# Reading an antibody interface on the NrdR ATP-cone domain

The binder covers a mostly helical face of the ATP-cone domain of NrdR, a transcriptional repressor from Burkholderia mallei. On this face, hydrophobic side chains form a patch bordered by arginines and lysines. The binder is an antibody Fv, made of VH and VL.

Target sequence: PAVVKKDGSRTEFDRRKIVASMQLALRKRPVAADAIDAAVARIEYQLLASGEREVRSEKLGELVMNELRQLDTIAYVRFASVYRRFEDVSE

Starting design: VH: EVQLVQSGAEVKKPGSSVKVSCKASGYTFTGGFMHWVRQAPGQGLEWIGEIDPLFGETKYNQKFKDRATLTVDKSTSTAYMELSSLRSEDTAVYYCARELFPLFEPPGLVWGQGTLVTVSS VL: DIQMTQSPSSVSASVGDRVTITCKASQSIQFFLAWYQQKPGKSPKLLIYKDSDLQSGVPSRFSDSGSGTDFTLTISSLQPEDFATYFCQQNYDDSLTFGGGTKVEIK

Backbone model:
């Protein structure tokens, strides 16, 4: 699906941005690479199951945050603090 | 926008120390790692180390481990790099650089403007 | 440690020339490579993160290719503002390693 950003611009879905963002959040955390890959696969499945042609970048952030919450609390806090600022200032 | 503003140029004597500051704005200071990198005149880029502003955890390039100290002040969103026992080969421009989350922002590093540290007798 | 070997160390070229710069990693870094441009007295600026959209304001004459260990930055038609030093940088592990740089100079 296409990713629609808050400014209205559109890009193609790129799973590598999700992987890189999760890896940054999980840096130095005891979470194996295959657990990250599985989390990304679950996010992709949820997007495909919705059947929508477009997804808002905010929705992608929520999906990542939900997966991080299950994987590692510190990584969740790291990502959530950035996500909240992104939601607040991009209005 | 993300901005990193560093303290001004310094001239130091051999054997002394320098502490360079890097004030961050435009993003959540504790949400990612801060790196320090230097560049001697006419040379390439050399990584000094990184600090996690959330917990203060650091990692250093082994070359600098005994002389470099990275710290943060969360209340002012400022990172610091201190280098001790200065010698002439420490003359360089010192940069802070910040990783941001690719999901929200361009991947790679955002750099400060650099701080020239000159070590001379 | 992952070592980045960048070549050439310098290239002398004219406006309009095609310029190719390479980086080799000592082990696979998958796609975790970035290219930076640095002009004298300035901090590095991100040009391309591998397999990502070009950064805002980066001319389309800049492109990259490769994966794993071998990566290439290409400037298809060199412009006067492109005379600068270019660096690759890996971010595959939890340390940063930079290529030695390539100075692109006027012929």
């Amino acid at each position: 699906p296409a990713v629609v950003k808050k400014d209205g611009s559109r890009t193609e879905f790129d799973r590598r941005k999700i992987v890189a963002s999760m890896q940054l959040a999980l840096r130095k955390r005891p979470v194996a690479a295959d657990a990250i890959d599985a989390a990304v696969a679950r996010i992709e499945y949820q997007l495909l199951a919705s059947g929508e042609r477009e997804v808002r970048s905010e929705k992608l952030g929520e999906l990542v945050m939900n997966e991080l919450r299950q994987l590692d609390t510190i990584a969740y806090v790291r990502f959530a603090s950035v996500y909240r600022r992104f939601e607040d200032v991009s209005e | 926008e993300v901005q990193l503003v560093q303290s001004g140029a310094e001239v130091k004597k051999p054997g002394s120390s320098v502490k360079v500051s890097c004030k961050a704005s435009g993003y959540t200071f504790t949400g990612g790692f801060m790196h320090w990198v230097r560049q001697a005149p006419g040379q390439g880029l050399e990584w000094i180390g990184e600090i996690d502003p959330l917990f203060g955890e650091t990692k250093y390039n082994q070359k600098f481990k005994d002389r470099a100290t990275l710290t943060v002040d969360k209340s002012t969103s400022t990172a610091y790099m201190e280098l001790s026992s200065l010698r002439s080969e420490d003359t360089a421009v010192y940069y802070c650089a910040r990783e941001l989350f690719p999901l929200f922002e361009p991947p790679g590093l955002v750099w400060g403007q650099g701080t020239l540290v000159t070590v001379s007798s | 440690d992952i070592q980045m070997t960048q070549s050439p160390s310098s290239v002398s070229a004219s406006v309009g020339d095609r310029v190719t710069i390479t980086c080799k990693a000592s082990q696979s870094i998958q796609f975790f490579l970035a290219w930076y441009q640095q002009k004298p007295g300035k901090s590095p600026k991100l040009l391309i993160y591998k397999d990502s959209d070009l950064q805002s304001g980066v001319p389309s004459r800049f492109s990259d290719s490769g994966s794993g260990t071998d990566f290439t930055l290409t400037i298809s038609s060199l412009q006067p503002e492109d005379f600068a030093t270019y660096f690759c940088q890996q971010n595959y592990d939890d340390s940063l390693t930079f290529g030695g740089g390539t100075k692109v100079e006027i012929k």

Every structure and binding effect described here is predicted by computation, not measured. Numbering runs sequentially along each chain. Binder residues are marked VH or VL, and unmarked residues belong to the target. Each mutant is built on the baseline, the best design so far, and compared with it.

## 1. VH E57Y and VL D51W/D94W

Three acidic residues become aromatic. Beforehand, VH E57 lies against K28, VL D51 forms a salt bridge with R16, and VL D94 touches R27. The mutant comes out about level in the prediction, and the baseline stays.

VH Y57 has no steady contact, VL W51 makes a backbone hydrogen bond to R16, and VL W94 spreads over R27, K28 and R78. Gains and losses may cancel.

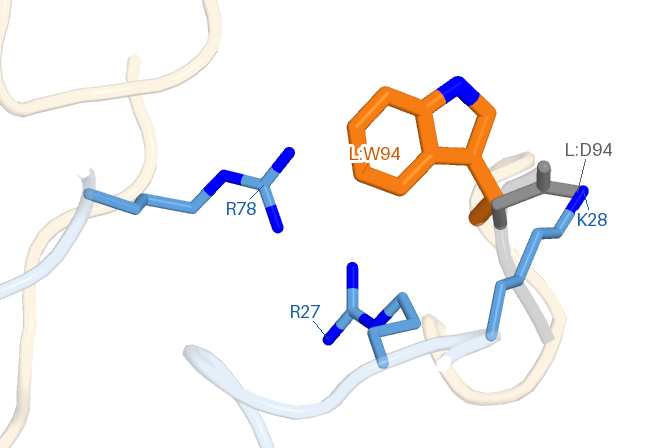
VL D94W near R27, K28 and R78, with the old binder laid onto the new pose, the old side chain gray, the new one orange and target residues blue. Only one of the repeated predictions is pictured each time, with dashes for its possible hydrogen bonds; only those that persist from model to model count as bonds in the text.

## 2. VL F32Y/D94S

VL F32 starts against A20 and Q23, and VL D94 against R27. Predicted binding is essentially unchanged, so neither edit is kept.

The new hydroxyl-bearing residues make hydrogen bonds, VL Y32 to Q23 and VL S94 to R27. These replace packing contacts, apparently an even trade.

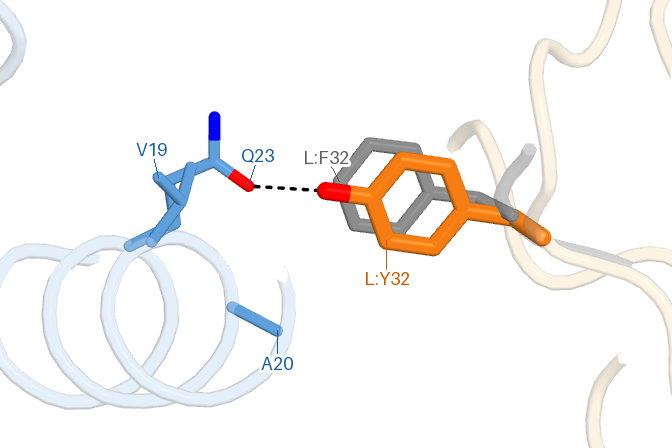
VL F32Y beside V19, A20 and Q23.

## 3. VL Q30R/D51A

VL Q30 has no steady partner, while VL D51 pairs with R16. This mutant is predicted to bind more tightly and becomes the baseline.

VL R30 forms a salt bridge with D37, despite the like charge of nearby R15, and VL Y92 gains a backbone hydrogen bond to Q23. VL A51 only grazes R16. The new ion pair may outweigh the old, or the aspartate may have been costly to shield from water; the edits are not tested separately.

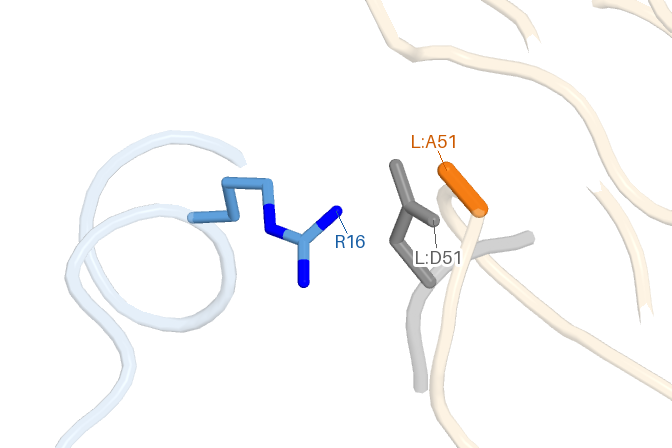
VL D51A next to R16.

## 4. VH G32Y/E99Q/F104V

VH G32 makes no steady contact. VH E99 touches L24 and pairs with R27, and VH F104 rests on F79, V82 and Y83. The predicted effect is probably negative, and the baseline holds.

VH Y32 reaches V82, and VH V104 still meets the hydrophobic patch, now including F86. VH Q99 keeps L24 but loses the salt bridge. The missing charge or the missing ring could be responsible.

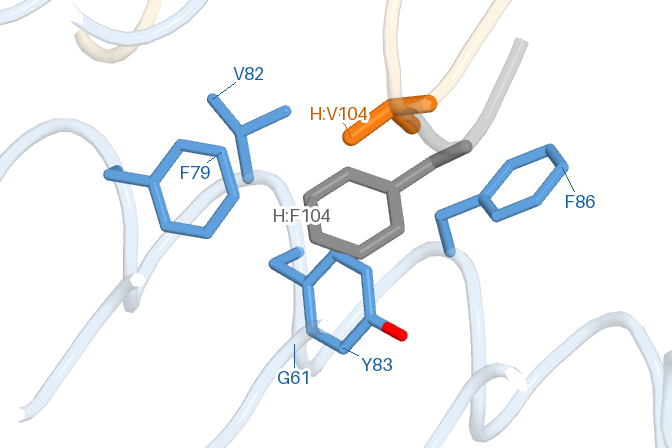
VH F104V among G61, F79, V82, Y83 and F86.

## 5. VH E57Y and VL D94W

VH E57 lies against K28 and VL D94 against R27. The pair of edits comes out behind in the prediction and is dropped.

VH Y57 hydrogen-bonds to K28, and VL W94 covers L24 and R27, but VH E50 loses its salt bridge with K28. Bulky rings may disturb the charge pairing here. In mutant 1, replacing VL D51 at the same time may have masked this cost.

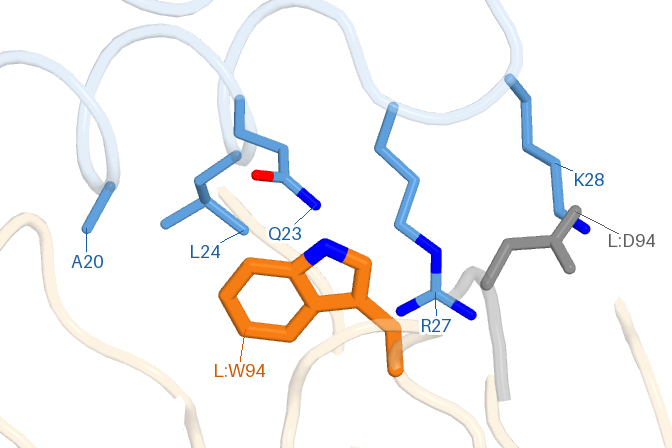
VL D94W with A20, Q23, L24, R27 and K28.

## 6. VH E99D and VL D94S

Both original residues meet R27, VH E99 through a salt bridge while also touching L24. The mutant is slightly superior by the score, and both edits carry forward.

VH D99 keeps both contacts with a shorter side chain, and VL S94 touches R27 and K28. Smaller residues that preserve the salt bridge may fit this basic loop a little better.

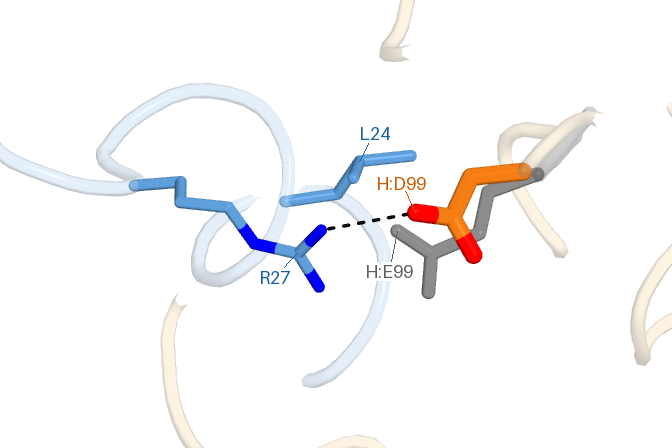
VH E99D beside L24 and R27.

## 7. VH F104V and VL F32Y

VH F104 sits against F79, V82, Y83 and F86, and VL F32 against A20 and Q23. Together the edits are expected to hurt, so the baseline stands.

VL Y32 keeps its packing and adds a hydrogen bond to Q23, whereas VH V104 loses V82. Both mutants with this valine fare poorly, which suggests that the patch prefers a large ring, though neither isolates the edit.

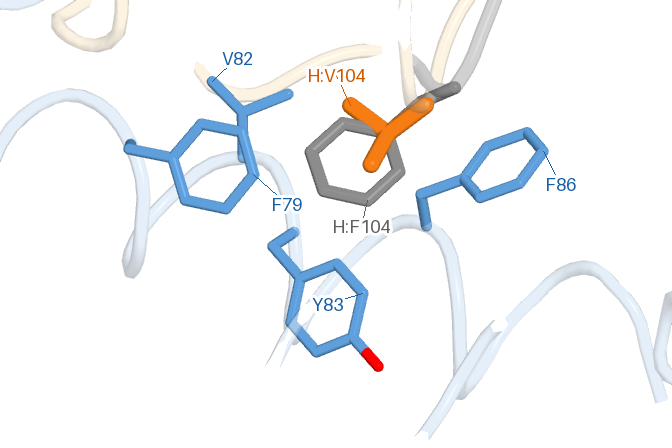
VH F104V against F79, V82, Y83 and F86.

## 8. VL F31N/F32E/Y92Q

Three aromatic residues give way to smaller polar ones. VL F31 covers R16 and V19, VL F32 covers A20 and Q23, and VL Y92 makes a backbone hydrogen bond to Q23. The mutant is predicted to bind more weakly and is set aside.

VL N31 loses steady contact, VL E32 offers only a hydrogen bond to Q23, and VL Q92 scarcely reaches it. Polar groups seem a poor substitute for rings lying along this helix.

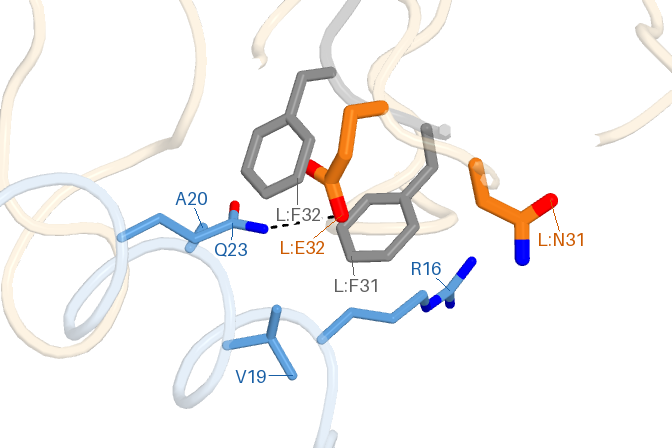
VL F31N/F32E alongside R16, V19, A20 and Q23.

## 9. VH F55W and VL F31E

VH F55 contacts I74 and V77, and VL F31 contacts R16 and V19. By the score the result is inferior, and neither edit survives.

VH W55, although larger, retains only I74. VL E31 brushes R16 without forming the salt bridge its charge might suggest. As in mutant 8, losing the ring at VL 31 is a plausible cost, as is the lost pairing of VH E50 with R27.

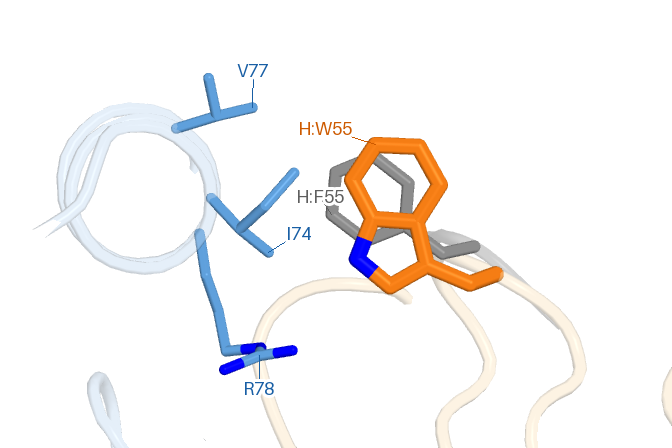
VH F55W near I74, V77 and R78.

## 10. VH E57R/D99Y

VH E57 now just skims K28 and R78, while VH D99 touches L24 and pairs with R27. The predicted effect is negative, leaving the baseline in place.

VH R57 brings positive charge close to R29 and R78. VH Y99 keeps L24 but cannot form the salt bridge. Removing two acids and adding a base probably makes a poor electrostatic match for this basic rim.

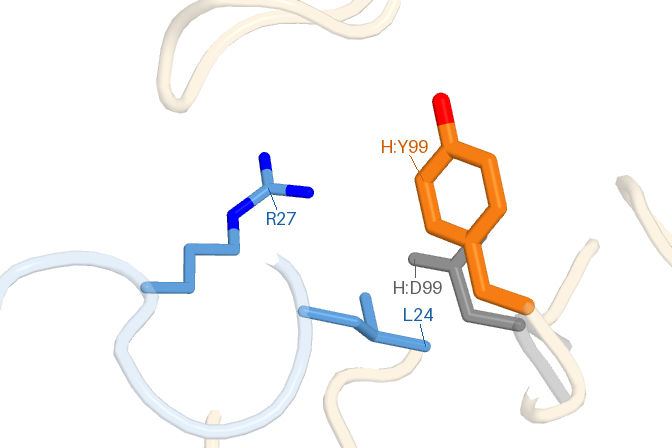
VH D99Y beside L24 and R27.

## 11. VH L100G/P107T and VL N91S

VH L100 has marginal contact with L24, VH P107 has no steady partner, and VL N91 hydrogen-bonds to R27. The mutant comes out ahead in the prediction, and all three edits enter the baseline.

VH G100 and VL S91 only graze L24 and Q23 respectively, and VH T107 still has no partner. The contacts do not explain the gain. One possibility is that the third VH binding loop, CDR-H3, adopts its bound shape more easily.

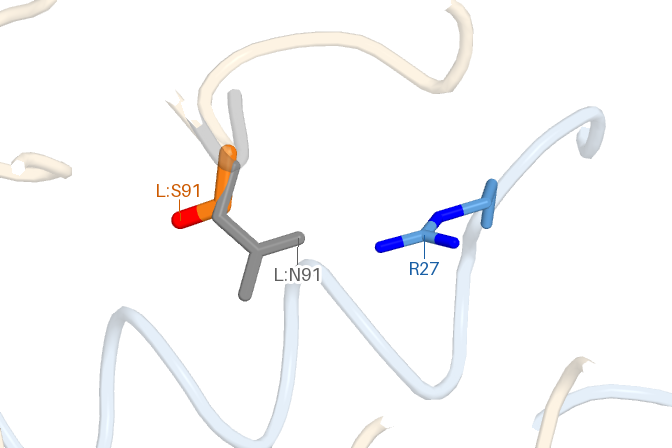
VL N91S near R27.

## 12. VH F101Y and VL Y49I/S94Y

VH F101 nestles among S21, L24, A25, F79 and V82. The framework residue VL Y49 hardly reaches A20, and VL S94 touches R27. The predicted effect is neutral, and the baseline is retained.

VH Y101 keeps the same neighbours, suggesting that the ring matters more than the hydroxyl. VL I49 has no steady contact. VL Y94 adds contact with K28 and a hydrogen bond to the R29 backbone, perhaps offset by VH E50 losing its bridge to K28.

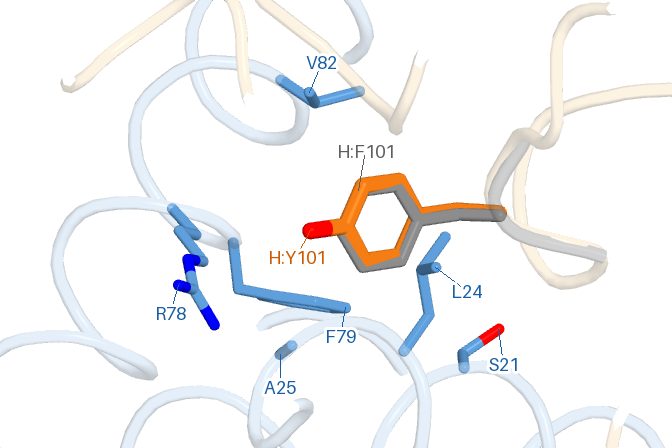
VH F101Y among S21, L24, A25, R78, F79 and V82.

## 13. VH H35D/P102S/E105I

VH H35 lightly touches R27, VH P102 fits against K17, A20 and S21, and VH E105 has no steady contact. These edits are expected to hurt and are discarded.

VH D35 gains no salt bridge with R27. VH I105 reaches K17, but VH S102 loses the proline's contacts. Proline may supply both packing and loop rigidity, although its share of the outcome is not isolated.

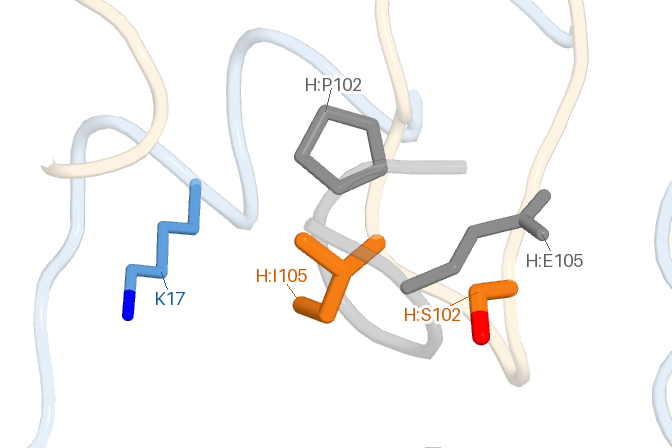
VH P102S/E105I near K17, with the old binder laid onto the new pose.

## 14. VH L103Y/E105F and VL S94Y

VH L103 lies against L60 and F79, its backbone hydrogen-bonded to S21. VH E105 lacks a steady partner, and VL S94 touches R27. The mutant is predicted to bind far more weakly, so the baseline remains.

VH Y103 gives up the leucine's contacts for V82 and F86, and VH F101 loses S21. VH F105 meets K5, T11 and K17, while VL Y94 meets R27 and K28. Since VL S94Y also appears in the neutral mutant 12, suspicion falls on the VH edits. Tyrosine may not fit the leucine's site and so displace the loop.

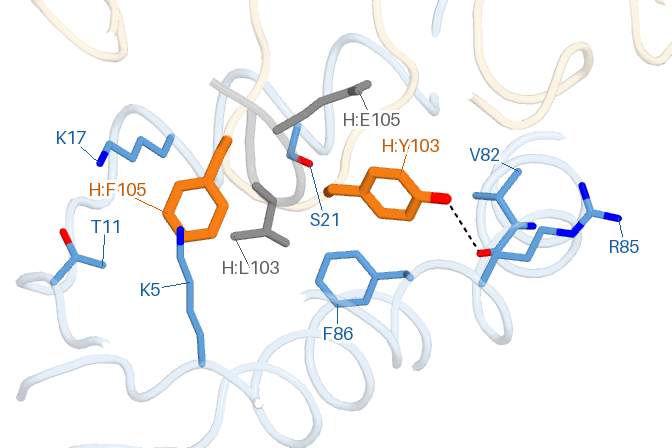
VH L103Y/E105F with K5, T11, K17, S21, V82, R85 and F86.

## What this target wants from a binder

The best design is mutant 11, which carries VH E99D/L100G/P107T and VL Q30R/D51A/N91S/D94S. It is far superior to the start by the score, and its interface is predicted with moderate confidence.

Final design: VH: EVQLVQSGAEVKKPGSSVKVSCKASGYTFTGGFMHWVRQAPGQGLEWIGEIDPLFGETKYNQKFKDRATLTVDKSTSTAYMELSSLRSEDTAVYYCARDGFPLFEPTGLVWGQGTLVTVSS VL: DIQMTQSPSSVSASVGDRVTITCKASQSIRFFLAWYQQKPGKSPKLLIYKASDLQSGVPSRFSDSGSGTDFTLTISSLQPEDFATYFCQQSYDSSLTFGGGTKVEIK

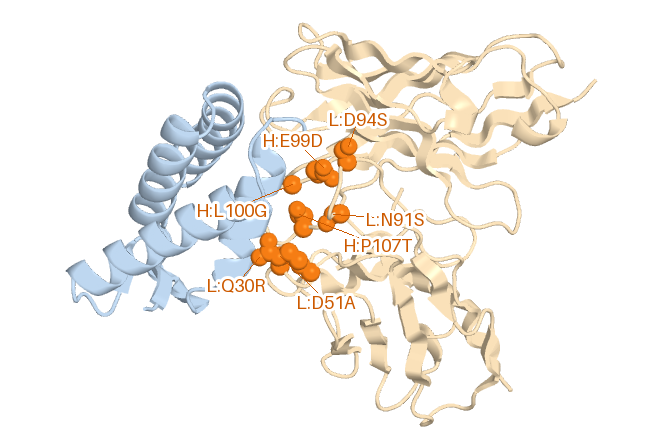
The final complex, with the target pale blue, the binder pale orange and side chains that differ from the start as orange spheres.

The predictions favor a hydrophobic CDR-H3 tip on the central patch: a ring at VH 101, proline at VH 102, leucine at VH 103 and phenylalanine at VH 104. Around it, they favor rings at VL 31 and VL 32 along the helix from R16 to Q23, with VH F55 on I74.

At the rim, they favor complementary charge. Acids at VH 50, 52 and 99 pair with the basic cluster of R27, K28 and R78, and VL R30 reaches D37. Small residues at VH 100 and VL 51, 91 and 94 accompany the predicted gains.

Because the edits come in groups, lessons about single positions remain inferences. With that caution, the predictions argue against trading packing rings for small or polar residues, removing acids or adding bases near the basic cluster, placing bulky rings at both VH 57 and VL 94, and above all introducing aromatics at VH 103 and VH 105 together.